# Shaping a minibinder against UPF0102 protein DEF06_01365

The target is UPF0102 protein DEF06_01365, from Eubacteriales.

Target sequence: MTADGRFETGRRGEAAASERYLRDGYEILERNWRWRRTGEIDLVAYHRARGILVICEVKTRRAEPLARPCEAVNFKKRRRLRTLAQIYLLQSGFQNTADVRFDVAEAILEDDGEITLHLIEDAF

Starting binder, a 77-residue minibinder: QLSAEELAAIPGYDPNDPFALTDDEAEEFFKVADEILEKNPDISAKAYAKAVVEALFKYAKDHDIDSAIKTLKELLQ

In silico complex, binder last:
Amino acid sequence: MTADGRFETGRRGEAAASERYLRDGYEILERNWRWRRTGEIDLVAYHRARGILVICEVKTRRAEPLARPCEAVNFKKRRRLRTLAQIYLLQSGFQNTADVRFDVAEAILEDDGEITLHLIEDAF
Amino acid sequence: QLSAEELAAIPGYDPNDPFALTDDEAEEFFKVADEILEKNPDISAKAYAKAVVEALFKYAKDHDIDSAIKTLKELLQ
Repeated sequence: MTADGRFETGRRGEAAASERYLRDGYEILERNWRWRRTGEIDLVAYHRARGILVICEVKTRRAEPLARPCEAVNFKKRRRLRTLAQIYLLQSGFQNTADVRFDVAEAILEDDGEITLHLIEDAF
Repeated sequence: QLSAEELAAIPGYDPNDPFALTDDEAEEFFKVADEILEKNPDISAKAYAKAVVEALFKYAKDHDIDSAIKTLKELLQ
């Protein structure tokens, strides 16, 4: 475990989530997308064949001796993400999606330095 | 949700800056939106997002942040 690992853990979690979506046939459209000071979308992924646009919130933490449940995305954040998703669709010109799906990816940094990823599809 | 055809019909629409708000205007607008949500937690996420975007289009047409805020309040209250 490096002395600086805590500051880099978030970037590794987002990379792990991206790699999971790529393996599942998604393309990654955006990373850390922001609009004004309204907030940020961690990851935007798109499955062209299925017509599914995914807005993914990535939660990254270190493994602990006593496992704890993944924290839910709070009510206000869920509203913010849905608003940001609509703005993203307008700004990007990406108009053909039939569905927008909101996922949560929990990325756990294990003691051996590996990331264990738990993907919760359609989380909210 | 607005279609590509509906967006193309909006005079002055720019996909890189669709509403042309300043940062201060956006901050003011979303402060009001947050306050409404806190007072009205039963608003569905879909209805909230739709109302926010519709009010922002009102701003794009009128260039008047107070009118956009009024519209937001009307849509969510």

However plausible they look, the structures and binding effects described here are computed predictions, not measurements.

## Helix 2 and the loops on either side

Would you estimate that F30D improves, impairs or maintains binding? It likely impairs it. In the starting design, our first incumbent, Phe30 of helix 2 rests against the target's Trp35, Thr38 and Thr83. With aspartate there, the binder cannot be placed reliably, plausibly because a small charged group suits this sheltered spot poorly.

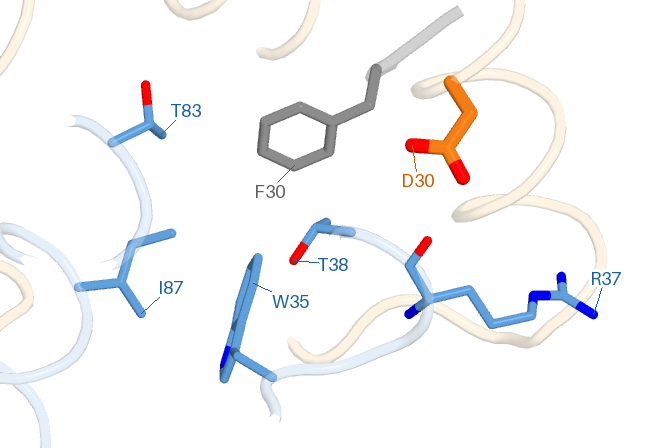
F30D on the earlier design's pose near target Trp35, Thr38 and Thr83, with the old side chain gray, the new one orange and target residues blue. In every panel, a dashed line is a polar contact in that particular model; some don't hold up in repeat predictions, and the text doesn't count them.

Is L21K a gain-of-affinity change? No, it reduces predicted affinity. The binder's loop residue Leu21 makes a backbone hydrogen bond to the target's Arg36, whereas the variant's position is uncertain. Lysine keeps the same backbone atoms, so the trouble may be its positive charge beside an arginine.

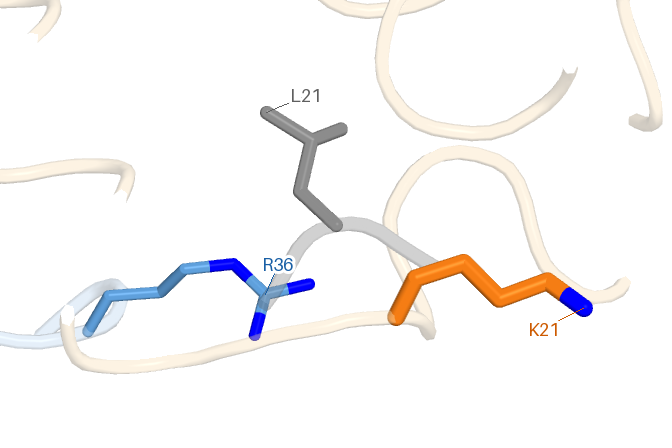
L21K beside target Arg36.

Does I43L give the target a stronger partner than the incumbent? No, the prediction is a roughly equivalent one. Either residue in this binder loop bonds to the target's Arg79 through its backbone, which may explain the tolerance. Binder Phe19 also reaches target Ile87, but the incumbent stays.

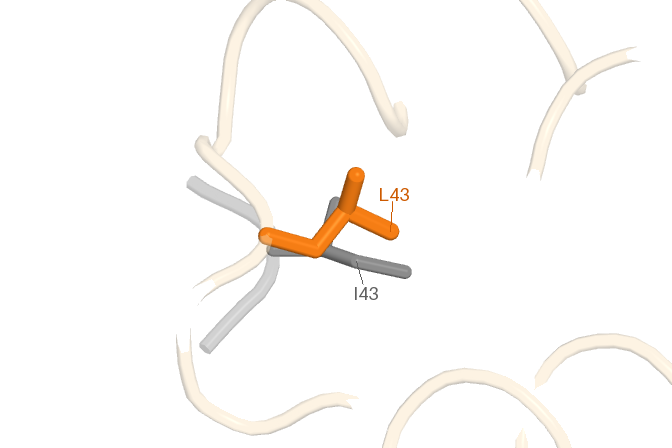
I43L, with no target residue close enough to be drawn.

Should F30Y improve, impair or maintain binding? It likely impairs it. The binder's contacts with target Trp35, Thr38 and Thr83 give way to an unresolved arrangement. Tyrosine adds only a hydroxyl, suggesting that this spot lacks room or a bonding partner for a polar tip.

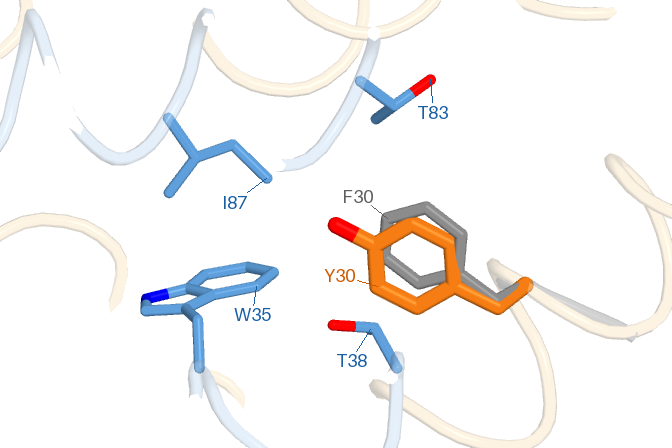
F30Y on the earlier design's pose, among target Trp35, Thr38, Thr83 and Ile87.

Does F19W/F30N/P41N gain affinity? No, predicted affinity falls. In the incumbent's loops, Phe19 lies against target Trp35 and Pro41 only grazes target Arg79. No dependable complex emerges for the variant. Another polar residue at binder position 30 is a natural suspect, but the changes cannot be separated.

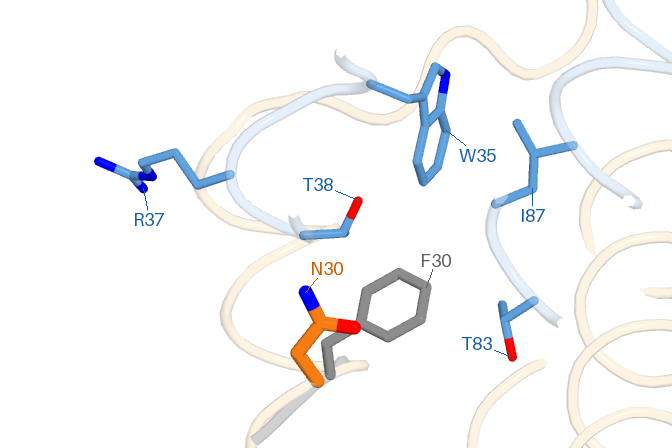
F30N on the earlier design's pose, near target Trp35, Thr38 and Thr83.

## Contacts along the target's helix

Does L7F/D34T/Y48T make a stronger partner? No, it is predicted to be weaker. The incumbent's Leu7, in helix 1, meets target Leu90; its Asp34, in helix 2, touches target Lys76 and forms a salt bridge with Arg80; and its Tyr48, in helix 3, leans on target Arg79. The variant has no settled placement. Threonine cannot supply that salt bridge, though any of the changes could be responsible.

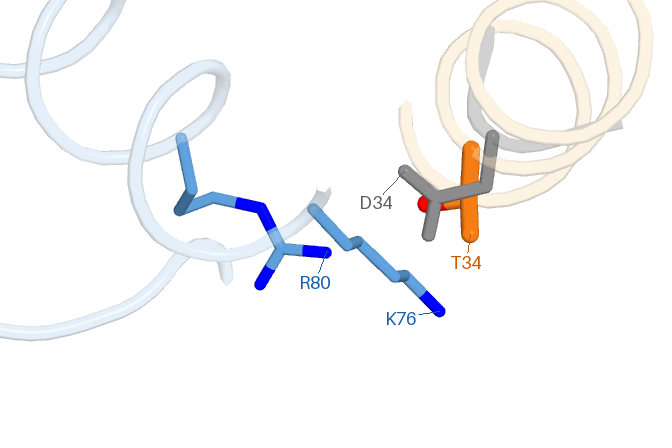
D34T on the earlier design's pose, beside target Lys76 and Arg80.

What would you expect of V53P: improved, impaired or maintained binding? Likely impaired. Binder Val53 sits within helix 3 against target Gln86, and with proline the docking becomes uncertain. Proline lacks the amide hydrogen a helix relies on, so it probably distorts this part of the binder.

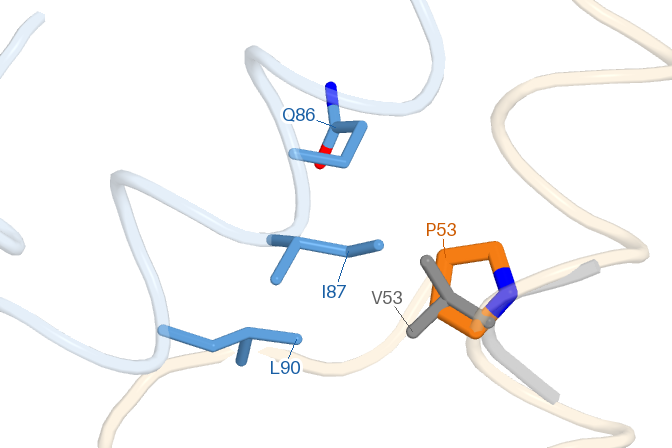
V53P on the earlier design's pose, facing target Gln86, Ile87 and Leu90.

Is L7H/K46Y/F57E a gain-of-affinity combination? No, it lowers computed affinity. Binder Leu7 and Phe57 both contact target Leu90, while binder Lys46 merely brushes target Arg82. The variant finds no reliable fit. Making both neighbours of that leucine more polar could be costly, although no change is tested alone.

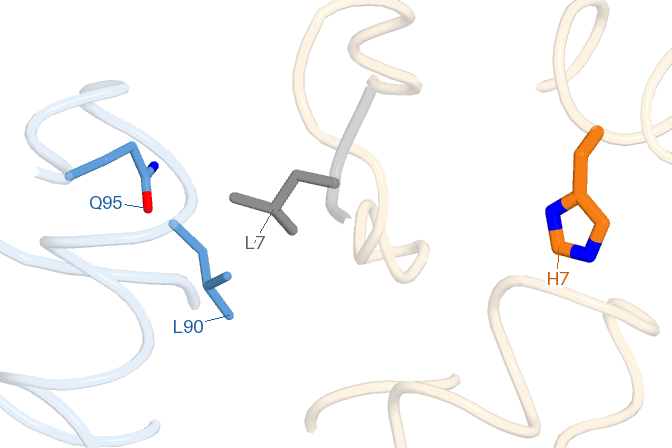
L7H on the earlier design's pose, near target Leu90 and Gln95.

Does Y48E offer the target a stronger partner? Yes, a stronger one is predicted, and it becomes the incumbent. Where the binder's tyrosine simply leaned on target Arg79, glutamate forms a salt bridge with it, the likely source of the gain.

The interface also shifts. Binder Phe19 gains a backbone bond to target Arg36 and contact with Ile87, and binder Ala26 meets target Trp35. Meanwhile the binder's Leu37, Glu38 and Ile43 lose their links to the target's Phe75, Lys76 and Arg79, respectively.

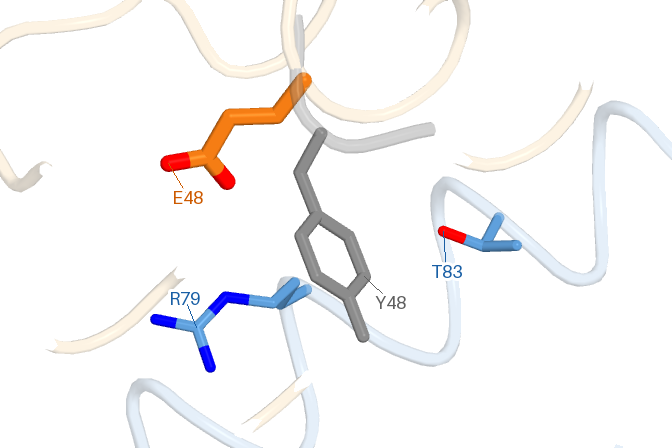
Y48E beside target Arg79 and Thr83.

Will L7I improve, impair or maintain binding? It likely impairs it. The incumbent's Leu7 touches target Leu90 and Gln95, but isoleucine, which branches closer to the backbone, holds no steady contact. Binder Ile43 regains its bond to target Arg79 and binder Val53 reaches target Leu90, yet several links to target Trp35, Arg36 and Arg37 disappear. Shape seems to matter here even between isomers.

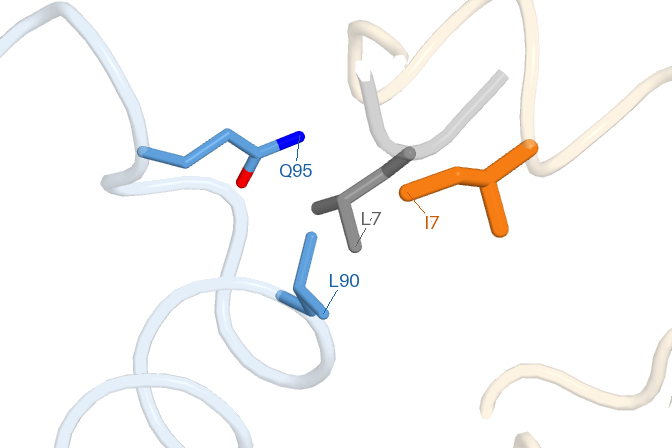
L7I near target Leu90 and Gln95, with the old binder laid onto the new pose.

## Around target Trp35, Arg37 and Leu90

Does A26S bring a gain in affinity? No, it reduces modelled affinity. Binder Ala26, in helix 2, nestles against target Trp35 and Arg36, and serine keeps only the tryptophan contact. A nonpolar methyl group probably suits this spot better than a hydroxyl.

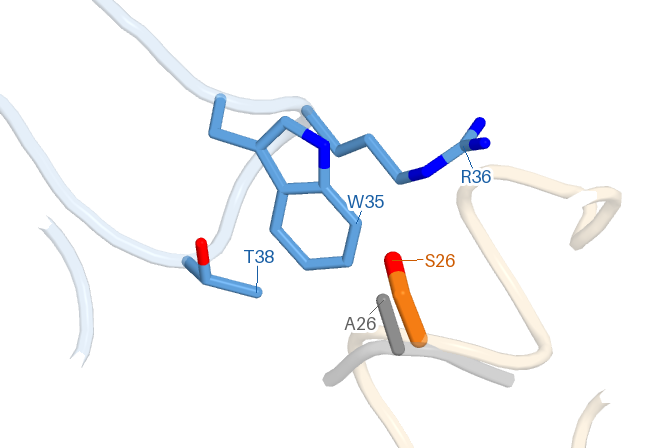
A26S beside target Trp35, Arg36 and Thr38.

Is D24E/F29L/F57K a stronger partner than the incumbent? Yes, according to the prediction, and all three changes carry forward. Binder Glu24 keeps aspartate's salt bridge with target Arg37, and neither residue at binder position 29 steadily touches the target. Binder Lys57 lies against target Leu90 as phenylalanine did, presumably using its hydrocarbon stem.

Elsewhere, the binder's Leu21, Ala49 and Leu56 pick up the target's Trp35, Thr83 and Ile87, respectively. Binder Leu7 leaves target Leu90, and binder Phe19 loses target Arg36 and Ile87. These trades do not clearly explain the gain, and no single change can take the credit.

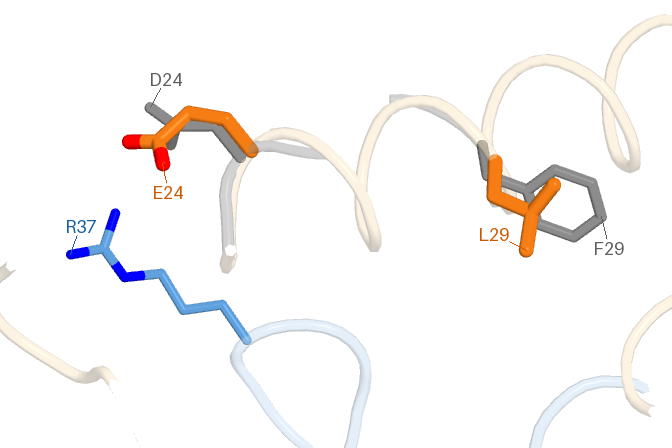
D24E and F29L, with target Arg37.

Would you expect F19Y to improve, impair or maintain binding? It likely improves it, making this variant the incumbent. The binder's Phe19 touched target Trp35 and Leu90, whereas Tyr19 touches Leu90 and Gln91, a polar neighbour that may suit its hydroxyl.

Binder Val52 and Leu56 also gain target Ile87 and Leu90, respectively. This added nonpolar contact may outweigh the losses: binder Asp17's salt bridge with target Arg36, binder Pro18's contact with target Gln91, and binder Glu48's close packing against target Arg79, though that pair's salt bridge survives.

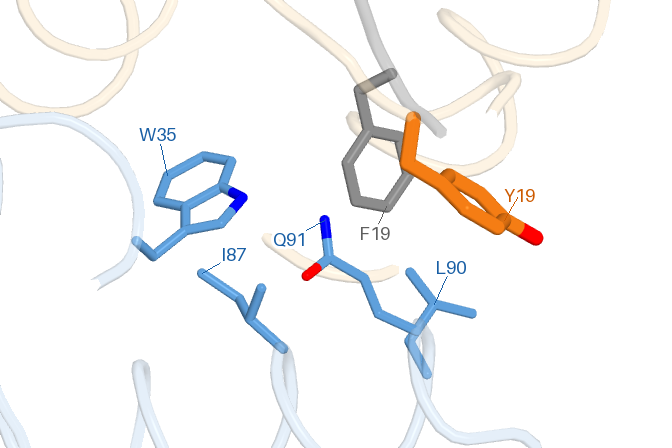
F19Y among target Trp35, Ile87, Leu90 and Gln91.

Is Y19W/E48K/K57E a gain-of-affinity combination? No, predicted affinity drops sharply. The incumbent's Tyr19 and Lys57 both meet target Leu90 and its Glu48 pairs with target Arg79, but the variant cannot be positioned with any certainty. Lysine at 48 would turn attraction into repulsion, though the bulkier ring and the other charge reversal may contribute.

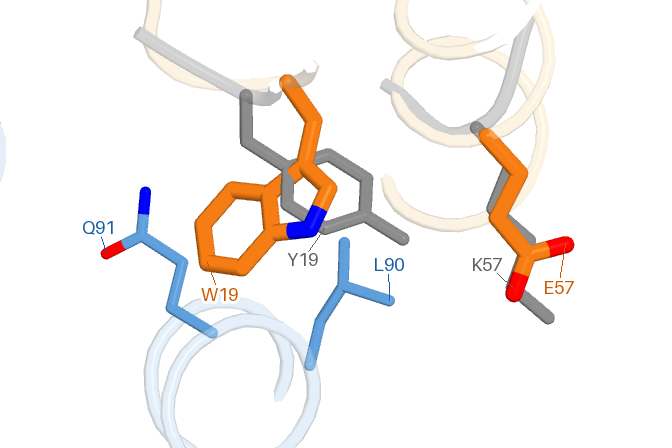
Y19W and K57E on the earlier design's pose, near target Leu90 and Gln91.

Does A26G hand the target a stronger partner? No, a weaker one is expected. Without its methyl group, binder residue 26 loses target Trp35 and Arg36 and only skims Thr38. A new hydrogen bond from binder Asp17 to target Gln91 apparently does not compensate, and glycine may also loosen the helix.

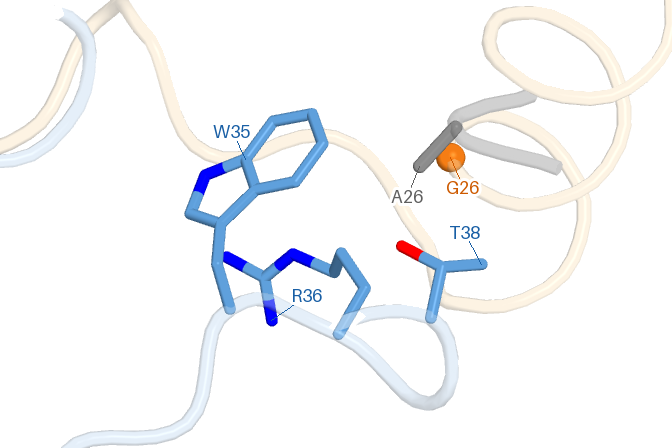
A26G near target Trp35, Arg36 and Thr38.

Does F30I improve, impair or maintain binding? It likely maintains it, and the incumbent stays. Binder Phe30 now spans target Trp35, Thr38, Arg80, Thr83 and Ile87, while isoleucine retains just Trp35 and Thr38. Set beside the aspartate and tyrosine results, this suggests that being nonpolar matters more than being aromatic, although those were tried in the starting design.

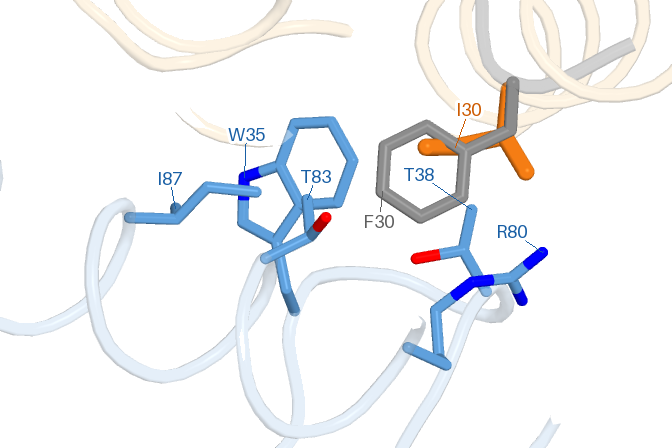
F30I among target Trp35, Thr38, Arg80, Thr83 and Ile87.

## Helix 3 and the target's arginines

Does A49I gain affinity? No, the computed loss is large. Binder Ala49, in helix 3, fits against target Thr83 and Gln86, whereas isoleucine meets Arg82 and Gln86. Binder Val52 and Val53 also lose target Ile87 and Gln86, respectively, as though the larger side chain wedges the helices apart.

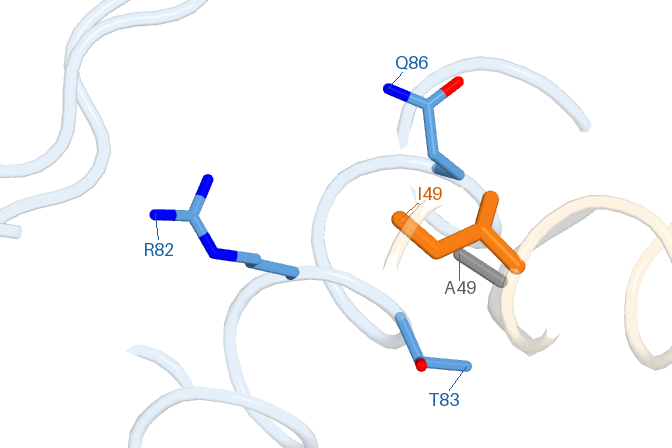
A49I against target Arg82, Thr83 and Gln86.

Would D34K/S44A/A45S be a stronger partner? No, it is predicted to be much weaker. The incumbent's Asp34 pairs with target Arg80, while its Ser44 backbone and Ala45 engage target Arg79. The variant's binding mode is unresolved. Lysine facing arginine is the obvious concern, but it is not isolated from the other changes.

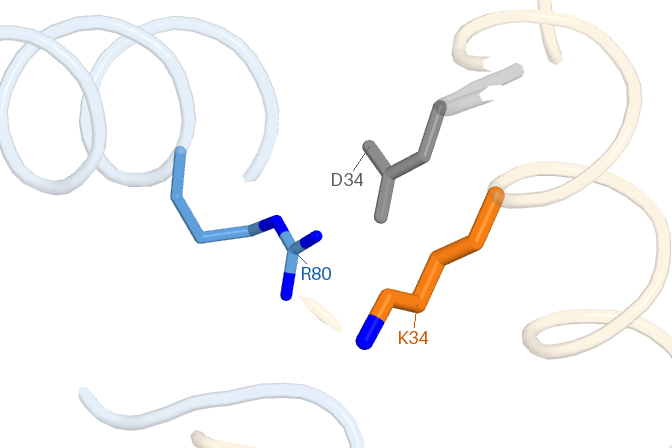
D34K on the earlier design's pose, beside target Arg80.

What is your estimate for L21V/D23Y/D34Y: improved, impaired or maintained binding? Likely impaired, and severely. Binder Leu21 touches target Trp35 and bonds to Arg36 through its backbone, while binder Asp23 and Asp34 form salt bridges with target Arg37 and Arg80. No trustworthy arrangement replaces these contacts. Removing both acids plausibly hurts, though the shorter valine could matter too.

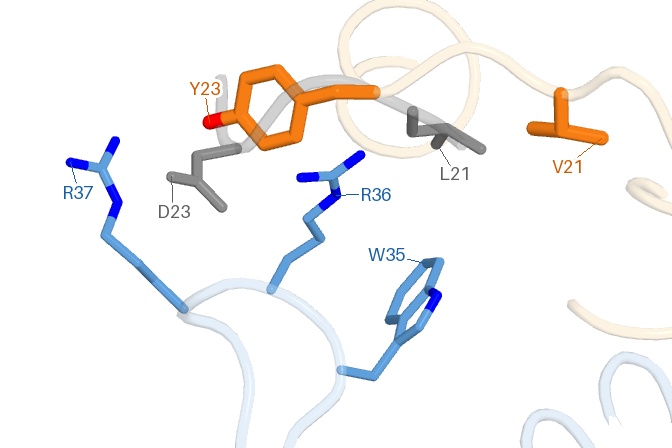
D23Y and L21V on the earlier design's pose, near target Trp35, Arg36 and Arg37.

## What the target asks of a binder

The best design overall combines Y48E, D24E/F29L/F57K and F19Y. It is predicted to bind far better than the start, with a confidently modelled interface.

Its sequence: QLSAEELAAIPGYDPNDPYALTDEEAEELFKVADEILEKNPDISAKAEAKAVVEALKKYAKDHDIDSAIKTLKELLQ

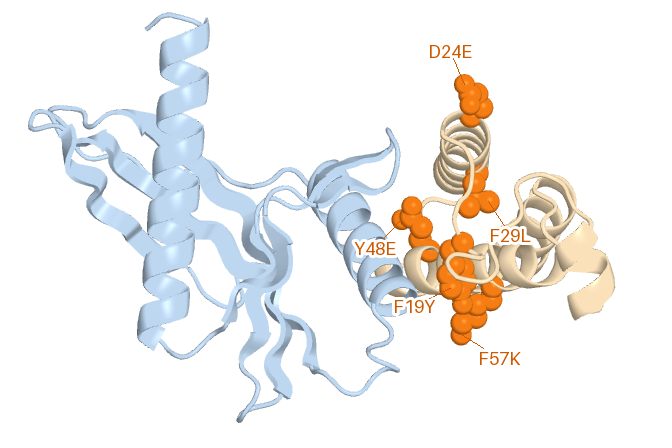
The whole final complex, with the target pale blue, the binder pale orange and the side chains that differ from the start as orange spheres.

The predictions favor acidic side chains opposite the target's arginines: binder positions 23, 24 and 27 at Arg37, position 34 at Arg80, and position 48 at Arg79. Only Glu48 has the support of a change made alone. Binder backbone bonds add to this network, from residue 21 to target Arg36 and from residues 43 and 44 to target Arg79.

Between these charges, they favor a close, largely nonpolar fit over the target's Trp35, Thr83, Ile87 and Leu90. On the binder, that means phenylalanine or isoleucine at 30, alanine at 26 and 49, and tyrosine at 19, supported by Leu21, Val52, Val53 and Leu56.

They argue against polar groups at binder positions 26 and 30, glycine at 26, extra bulk at 49 and proline at 53. Lysine at 21 is also disfavored, as are lysines at 34 and 48, though those two were tried only alongside other changes.